# Antibody Fv against a winged helix-turn-helix regulator: design review

## The starting design and how it sat

The target was a winged helix-turn-helix transcriptional regulator from Roseobacteraceae, a member of a family of DNA-binding proteins. The binder was an antibody Fv, with a heavy chain (HC) and a light chain (LC). Residues are numbered sequentially along each chain, not by an antibody scheme.

Target sequence: MSTDQTIARSFNALAHPRRVRLFRLLIETPERGTSVTALQIATGFEKAALLHHLTVMERAGLITRRRRGSSVAQAITPGPLAAAMAEVTSLTRSATPAVRAV

Starting design, HC then LC: VH: EVQLQQSGAELVRAGSSVKMSCKASGYTFTDLWMNWVKQRPGQGLEWIGYIDPENDDTKYNEKFKGKTTLTVDKSSSTAYMQLRSLTSEDSAVYFCARSVKDDLSIFFDYWGQGTTLTVSS VL: DIQMTQTTSSLSASLGDRVTISCRASQDVGWLLNWYQQKPDGTVKLLIYYRDLLQSGVPSRFSGSGSGTDYSLTISNLEQEDIATYFCQQSYSSPATFGGGTKLEIK

Here is the predicted structure of the unmutated complex.
Amino acid sequence: MSTDQTIARSFNALAHPRRVRLFRLLIETPERGTSVTALQIATGFEKAALLHHLTVMERAGLITRRRRGSSVAQAITPGPLAAAMAEVTSLTRSATPAVRAV
Amino acid sequence: EVQLQQSGAELVRAGSSVKMSCKASGYTFTDLWMNWVKQRPGQGLEWIGYIDPENDDTKYNEKFKGKTTLTVDKSSSTAYMQLRSLTSEDSAVYFCARSVKDDLSIFFDYWGQGTTLTVSS
Amino acid sequence: DIQMTQTTSSLSASLGDRVTISCRASQDVGWLLNWYQQKPDGTVKLLIYYRDLLQSGVPSRFSGSGSGTDYSLTISNLEQEDIATYFCQQSYSSPATFGGGTKLEIK
Repeated sequence: MSTDQTIARSFNALAHPRRVRLFRLLIETPERGTSVTALQIATGFEKAALLHHLTVMERAGLITRRRRGSSVAQAITPGPLAAAMAEVTSLTRSATPAVRAV
Repeated sequence: EVQLQQSGAELVRAGSSVKMSCKASGYTFTDLWMNWVKQRPGQGLEWIGYIDPENDDTKYNEKFKGKTTLTVDKSSSTAYMQLRSLTSEDSAVYFCARSVKDDLSIFFDYWGQGTTLTVSS
Repeated sequence: DIQMTQTTSSLSASLGDRVTISCRASQDVGWLLNWYQQKPDGTVKLLIYYRDLLQSGVPSRFSGSGSGTDYSLTISNLEQEDIATYFCQQSYSSPATFGGGTKLEIK
């Protein structure tokens, strides 16, 4: 998969308001993860819609699932998104020389 | 309307056992966990454990393992907590409280009125 | 175990005041922080779950906030019925643990 395809898939994972909402929740428990039940309670999303959005995020490599006791935790895997964000940030900074960060 | 009705106050001698009850109504008893919480003056609130009424699965706070046994009677929608080998440290108010079946993110949306236990020497 | 600390054990305020009750966790618990009210008769009810979500039937003058290790319950426009003890509780890891409580009195 090309670098362009990897970046596109990472941003597509967040190209929905509900997935941004889920990301905001998941990033606060990055190593522990969060159950589907807790996410459903926290967001009020219908379960089928919630599962769809989590699948989109998982396919993009933004979350992983792991069993913890009787529950399955949804945990942020920040590597692919962090790499995509770093690449885009670098390109953007090159285009704004008056505000170049150190 | 959700209600958790607990059994009355208990006065018992040190070394004995006690069994208190929590009768649930207003929801499907087997859909949710039943939790128990201890409150001592100056010690705050302590989670004891939960029982799943559907299959009798339990989880205990390590502090209360060996002290406490949680059971249910599905036919009467009633949860029970037994405390054994009572000491003065067991004198407290004990609450039942329900939660969704999610050990990762537990909170207690409805509470019983509490049962006061006094252990005398 | 995660320790929850409410350093203010007692607080006095006037009717109509805005009151803030603080809770500190021994580690970051994210949004997995809940608040309970215990009335003088001993009855307990959930006020706020998951940091800032209001339980059904709880007046909107109650709100929750916080991040990292520092969390707050705010009561705007204090009313007589708000005389109670308030406890925080974390949902982040087992065992669930509670703060020591903050008793609120009307002066």

No laboratory measurement stands behind this review: the structures were computed, and each effect was called from a structure prediction model's own scoring of the interface.

In the starting model, the third heavy-chain loop (CDR-H3) lay across the target's loops and strands. HC L104 sat against target S35, R68, S71 and A73, and its backbone hydrogen-bonded to R32. HC D102 hydrogen-bonded to S35 and touched T37, HC S105 hydrogen-bonded to R32, and HC V100 and F107 both met I41. The light chain covered the helices. LC W31 nestled among L25, E28, T34, A38 and A42, LC Y50 covered A38, I41 and A42, and LC R51 formed a salt bridge with E28. LC Y49 touched I41, LC L53 touched A42, and LC Y92 lay on T29 and R32.

## HC L104→H with LC Y49→V

The first candidate changed two residues. HC L104, in CDR-H3, filled the patch formed by target S35, R68, S71 and A73, while LC Y49, a framework residue, touched I41. For this paired variant, binding to the target probably deteriorated, and by a wide margin. The model no longer placed the binder with confidence, so there were no new contacts to read. Histidine is more polar than leucine and valine is smaller than tyrosine, so either change may have cost nonpolar contact; the pair cannot be separated. The starting design remained the incumbent.

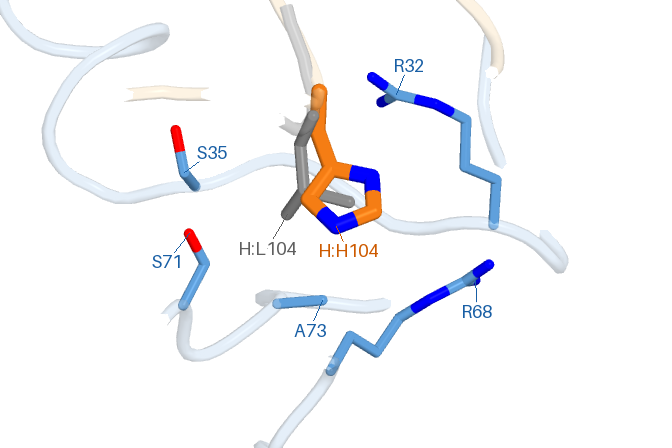
HC L104→H laid onto the earlier design's pose, near target R32, S35, R68, S71 and A73, with the old side chain in gray, the new one in orange and the target in blue. Each close-up shows one of several predicted models, with close polar atoms joined by dashes; some don't hold up in repeat predictions, and the text doesn't count them.

## HC F107→S

HC F107, near the end of CDR-H3, set its aromatic ring against target I41. F107→S was likely a setback, and a large one. The binding pose became uncertain, and no contact could be assigned to the serine. A small polar side chain probably gives I41 much less nonpolar surface to meet than phenylalanine does. The incumbent was unchanged.

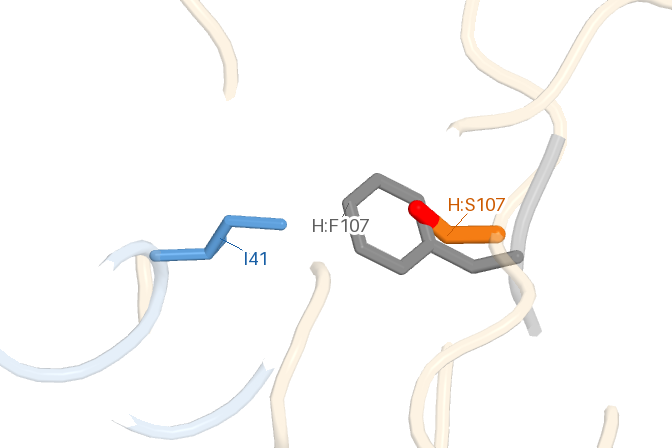
HC F107→S laid onto the earlier design's pose, beside target I41.

## LC W31→F with LC Y50→G

LC W31, in CDR-L1, lay against target L25, E28, T34, A38 and A42, and its side chain hydrogen-bonded to the backbone of L25. LC Y50, in CDR-L2, covered A38, I41 and A42. Entry note: this variant of the binder was predicted to bind the target far less tightly than the incumbent. Again the model could not settle the complex. Phenylalanine cannot make tryptophan's side-chain hydrogen bond, and glycine has no side chain to cover the helix, so both losses may matter. Neither substitution was tested alone here, and neither was kept.

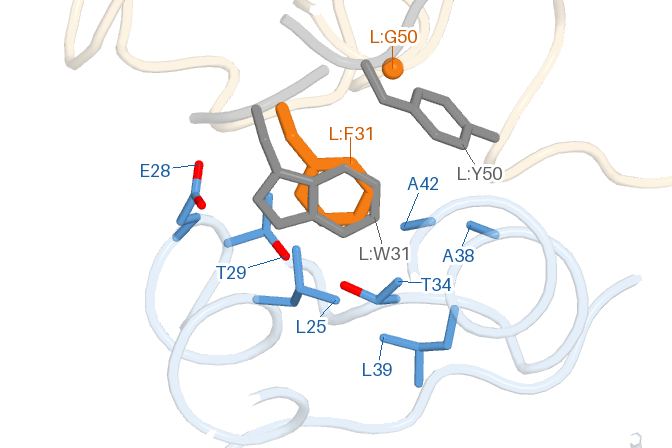
LC W31→F and LC Y50→G, near target L25, E28, T29, T34, A38, L39 and A42.

## HC S105→Y

HC S105, in CDR-H3, hydrogen-bonded to target R32. For binding to the target, S105→Y was predicted to be strongly detrimental. The tyrosine had no reliably modelled contacts, because the pose itself was in doubt. Its bulk may simply have been too much for a place that held a serine. The starting design stayed in place.

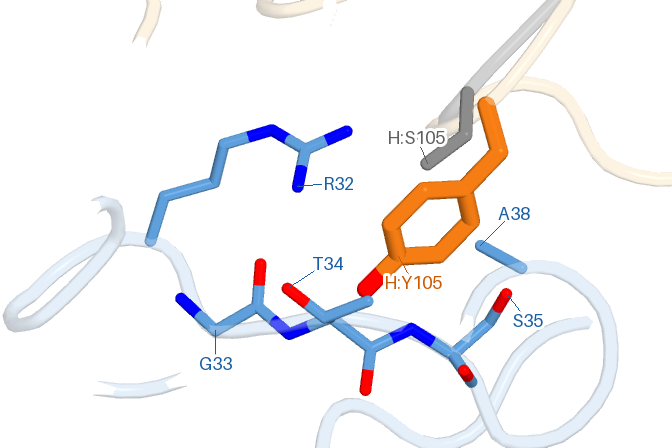
HC S105→Y laid onto the earlier design's pose, near target R32, G33, T34, S35 and A38.

## HC S105→V

The next candidate changed the same serine, with its hydrogen bond to target R32, to valine. Once S105→V was introduced, the binder became, by prediction, a tighter binder. V105 gave up the bond to R32 and lay against T37, A38 and I41. Nearby, the backbone of HC D103 gained a hydrogen bond to S71, and HC L104 extended onto R32 and T34, while HC V100 lost I41 and HC D102 lost its contact with T37. A compact nonpolar side chain probably suits the nonpolar surface of A38 and I41. This candidate became the incumbent.

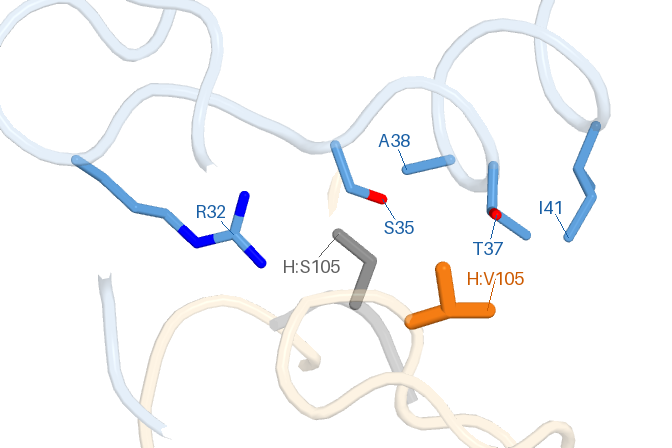
HC S105→V, near target R32, S35, T37, A38 and I41.

## HC L32→Y with LC L53→K

HC L32, in CDR-H1, had no steady contact with the target. LC L53, in CDR-L2, rested on target A42. [annotation] HC L32→Y with LC L53→K in the binder — predicted to strengthen binding to the target. Y32 still made no steady contact. K53 kept its place on A42, although its positive charge now sat near that of target R21, which would ordinarily be unfavorable. The contacts do not explain the gain, and the pair leaves its source open. Both substitutions were carried forward.

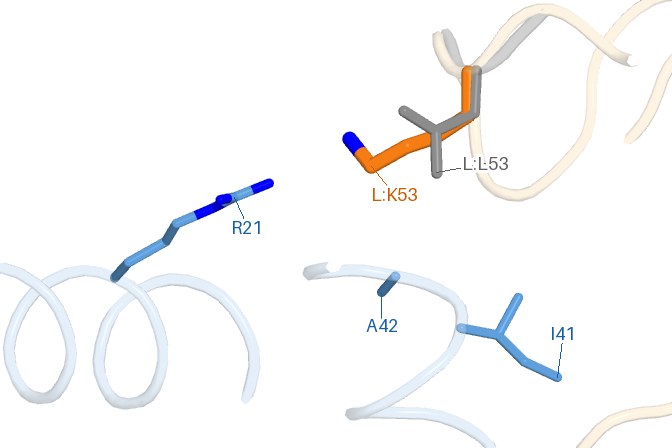
LC L53→K, near target R21, I41 and A42.

## LC G30→S with LC Y50→S

LC G30, in CDR-L1, made only marginal contact with target E28, while LC Y50 still covered A38, I41 and A42. For this double variant, binding to the target probably deteriorated sharply. S30 made firmer contact with E28, but S50 reached only A42. HC V100 regained I41 and HC D102 regained T37, whereas HC V105 lost T37, LC L32 lost R32 and LC K53 lost A42. The smaller side chain at position 50 may have uncovered part of the helix, though the pairing keeps that tentative. The incumbent stood.

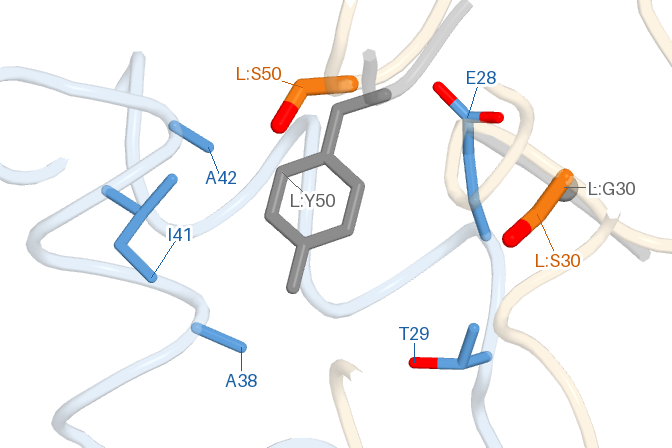
LC Y50→S and LC G30→S, near target E28, T29, A38, I41 and A42.

## LC A96→L

LC A96, in CDR-L3, had no steady contact with the target. A96→L was likely a setback, again a large one. L96 made no steady contact either, and the one recorded change was that HC V105 lost I41. That loss alone hardly accounts for the size of the drop. Leucine is larger than alanine and may have disturbed the binder's own packing, but the contacts cannot confirm it. The substitution was dropped.

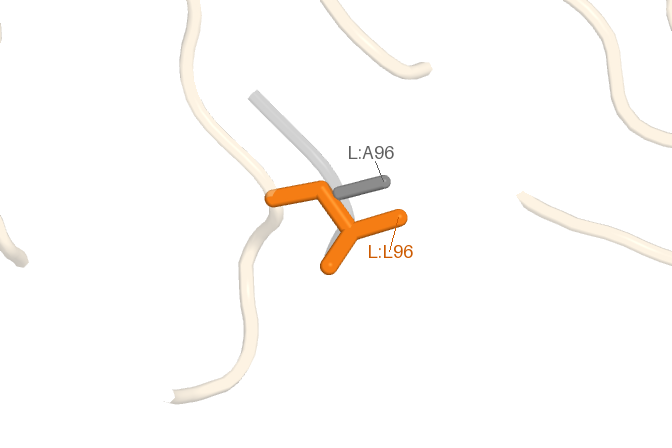
LC A96→L, with no target residue close enough to be drawn.

## LC R51→L

LC R51, in CDR-L2, held its salt bridge with target E28. Entry note: the R51→L variant of this binder was predicted to bind the target less tightly than the incumbent. L51 made no steady contact. The backbone of LC W31 gained a hydrogen bond to E28, but W31 lost its contact with T34. The likely reason is charge: leucine cannot pair with a glutamate. R51 was retained.

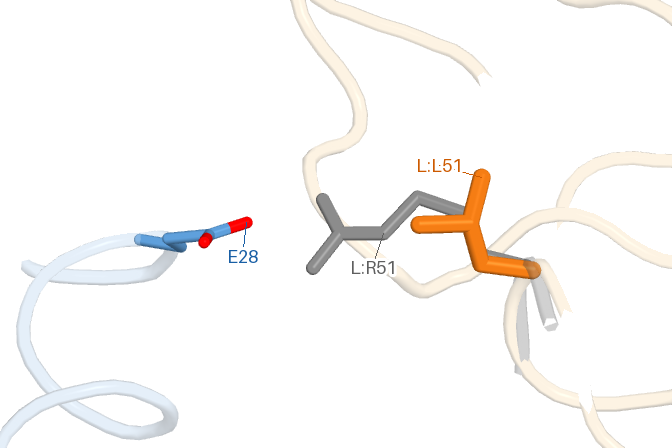
LC R51→L, near target E28.

## HC D102→S

In the incumbent, HC D102 hydrogen-bonded to both S35 and S71 of the target. For binding to the target, D102→S was predicted to be strongly detrimental. S102 kept the bond to S35 but not the one to S71, and I41 was now met by HC V100 instead of HC V105. Serine is shorter than aspartate and uncharged, which may be why it could not do both jobs. The aspartate stayed.

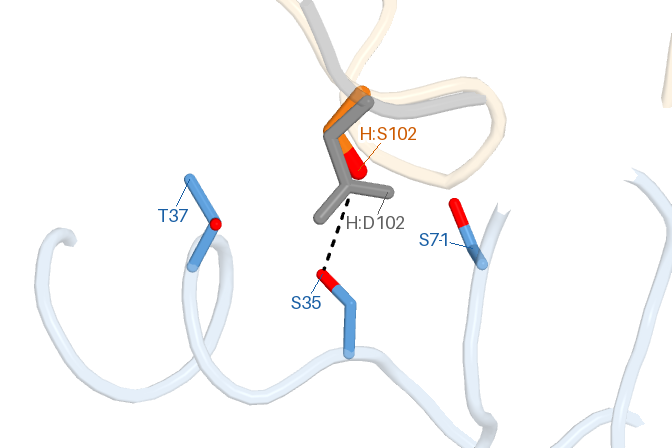
HC D102→S, near target S35, T37 and S71.

## HC D103→P

HC D103, the next residue in CDR-H3, hydrogen-bonded to target S70 through its side chain and to S71 through its backbone. Once D103→P was introduced, the binder became, by prediction, a tighter binder. Both hydrogen bonds disappeared, and P103 lay against S71. Proline is stiffer than aspartate and may hold the loop closer to its bound shape, though the contacts alone do not show this. The candidate became the new incumbent.

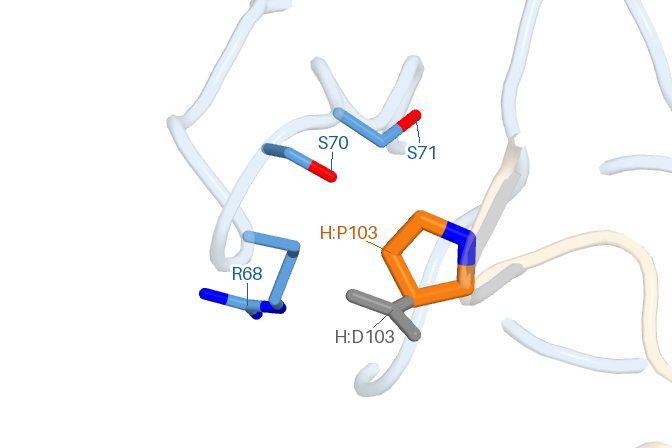
HC D103→P, near target R68, S70 and S71.

## LC L32→F with LC A96→L

LC L32, in CDR-L1, sat against target T29 and R32, while LC A96 again had no steady contact. [annotation] LC L32→F with LC A96→L in the binder — predicted to weaken binding to the target. F32 kept T29 and R32 and added T34; L96 still touched nothing steadily. The backbone of HC L104 gained a hydrogen bond to T34, LC W31 reached L39, and LC K53 hydrogen-bonded to the backbone of A42, but HC V105 lost I41. Contacts mostly increased, so they do not explain the decline, and the pair does not show which change caused it. Neither was kept.

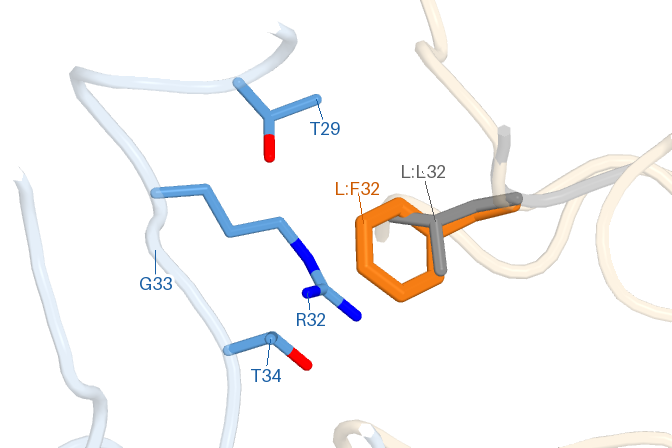
LC L32→F, near target T29, R32, G33 and T34.

## LC D28→S

LC D28, in CDR-L1, had no steady contact with the target. For the D28→S variant, binding to the target probably persisted unchanged. S28 made no steady contact either, which fits a position that contributes little directly. With nothing gained, the incumbent was left as it was.

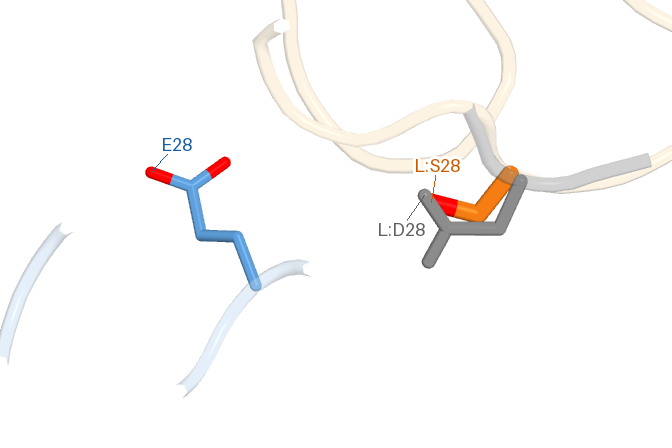
LC D28→S, with target E28 drawn nearby.

## HC D102→V with LC G30→A

HC D102 still hydrogen-bonded to target S35 and S71, and LC G30 only grazed E28. Together, D102→V and G30→A were likely a setback, and a severe one. The model lost confidence in how the two proteins fit together. Valine cannot replace aspartate's side-chain hydrogen bonds, which is a plausible cause, though G30→A was changed alongside it. Both substitutions were set aside.

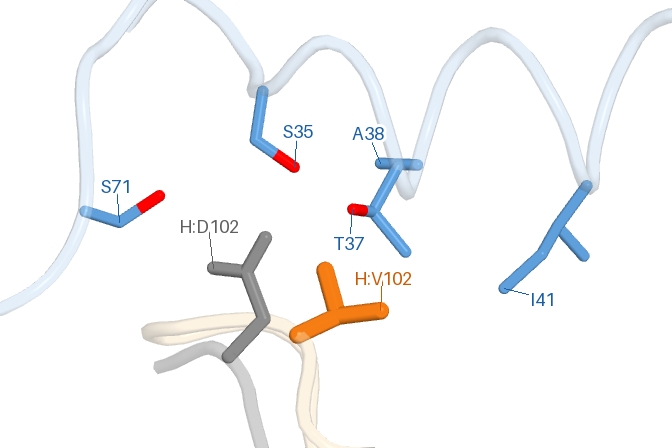
HC D102→V laid onto the earlier design's pose, near target S35, T37, A38, I41 and S71.

## HC D102→E with LC R51→Y

This candidate changed HC D102, with its bonds to target S35 and S71, and LC R51, with its salt bridge to E28. Entry note: this variant of the binder was predicted to bind the target far less tightly than the incumbent. No dependable arrangement emerged. Glutamate keeps the charge but is longer, and tyrosine lacks arginine's positive charge; either could have contributed. The incumbent held.

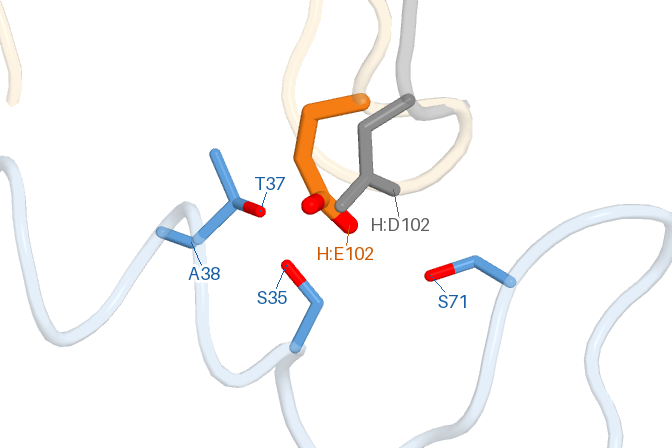
HC D102→E laid onto the earlier design's pose, near target S35, T37, A38 and S71.

## HC L104→S

By now HC L104 lay against target R32, T34, S35, R68, S71 and A73, with its backbone bonded to R32. For binding to the target, L104→S was predicted to be strongly detrimental. S104 kept the backbone bond and added a hydrogen bond to S35, but its nonpolar contacts were gone. HC D102 shifted from S71 to T37, HC P103 lost S71, and LC Y92 lost T29. One added polar bond probably did not make up for the lost nonpolar surface. L104 was kept.

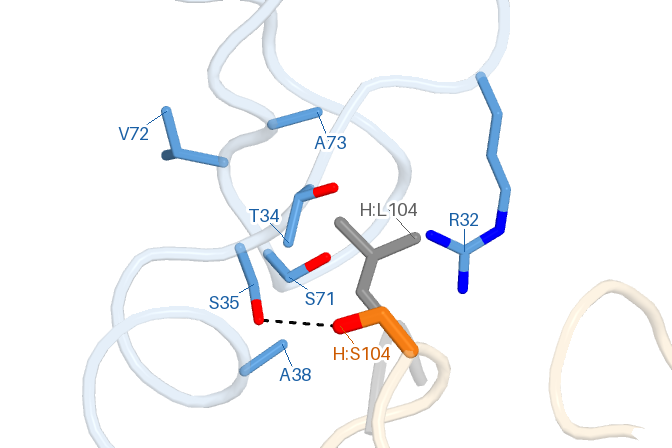
HC L104→S, near target R32, T34, S35, A38, S71, V72 and A73.

## The resulting design

The best design was the incumbent set by HC D103→P. It differed from the start by HC L32→Y, HC D103→P, HC S105→V and LC L53→K, and was predicted to bind far better than the starting design, with a confidently modelled interface.

Final design, HC then LC: VH: EVQLQQSGAELVRAGSSVKMSCKASGYTFTDYWMNWVKQRPGQGLEWIGYIDPENDDTKYNEKFKGKTTLTVDKSSSTAYMQLRSLTSEDSAVYFCARSVKDPLVIFFDYWGQGTTLTVSS VL: DIQMTQTTSSLSASLGDRVTISCRASQDVGWLLNWYQQKPDGTVKLLIYYRDKLQSGVPSRFSGSGSGTDYSLTISNLEQEDIATYFCQQSYSSPATFGGGTKLEIK

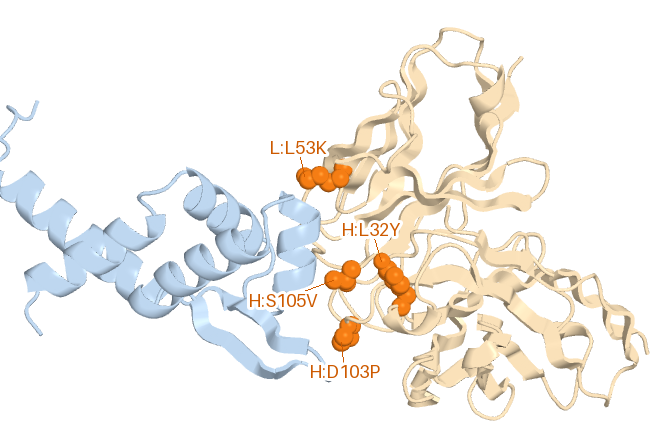
The whole final complex, with the target in pale blue, the binder in pale orange and the side chains that differ from the start as orange spheres.

## What this target wants from a binder

The predictions favored a CDR-H3 with a distinct role at each position. At HC 104 they favored a large nonpolar side chain over the patch from R32 to A73: serine alone failed badly, and histidine failed in a pair. At HC 105 they favored a compact nonpolar residue facing T37, A38 and I41; valine surpassed serine, while tyrosine was far worse. HC 107 appeared to need an aromatic or similarly large nonpolar group against I41, although only serine was tried. HC 102 favored aspartate, bonded to S35 and S71. Serine lost ground by itself, while valine and glutamate failed only in company. Proline was favored at HC 103.

On the light chain, the clearest single result was LC R51, whose positive charge answered E28. Broad aromatic residues at LC 31 and 50 seemed to suit the helix surface around A38 and A42, but every test there was paired. Lysine at LC 53 was tolerated near R21, with its own benefit unproven. LC A96 was best left small, even though it did not touch the target.

The predictions therefore advise against polar replacements at HC 104 and 107, bulk at HC 105, and loss of charge at LC 51. They also caution against judging a candidate by its contact list alone, since some substitutions changed the predicted outcome without a contact to explain it.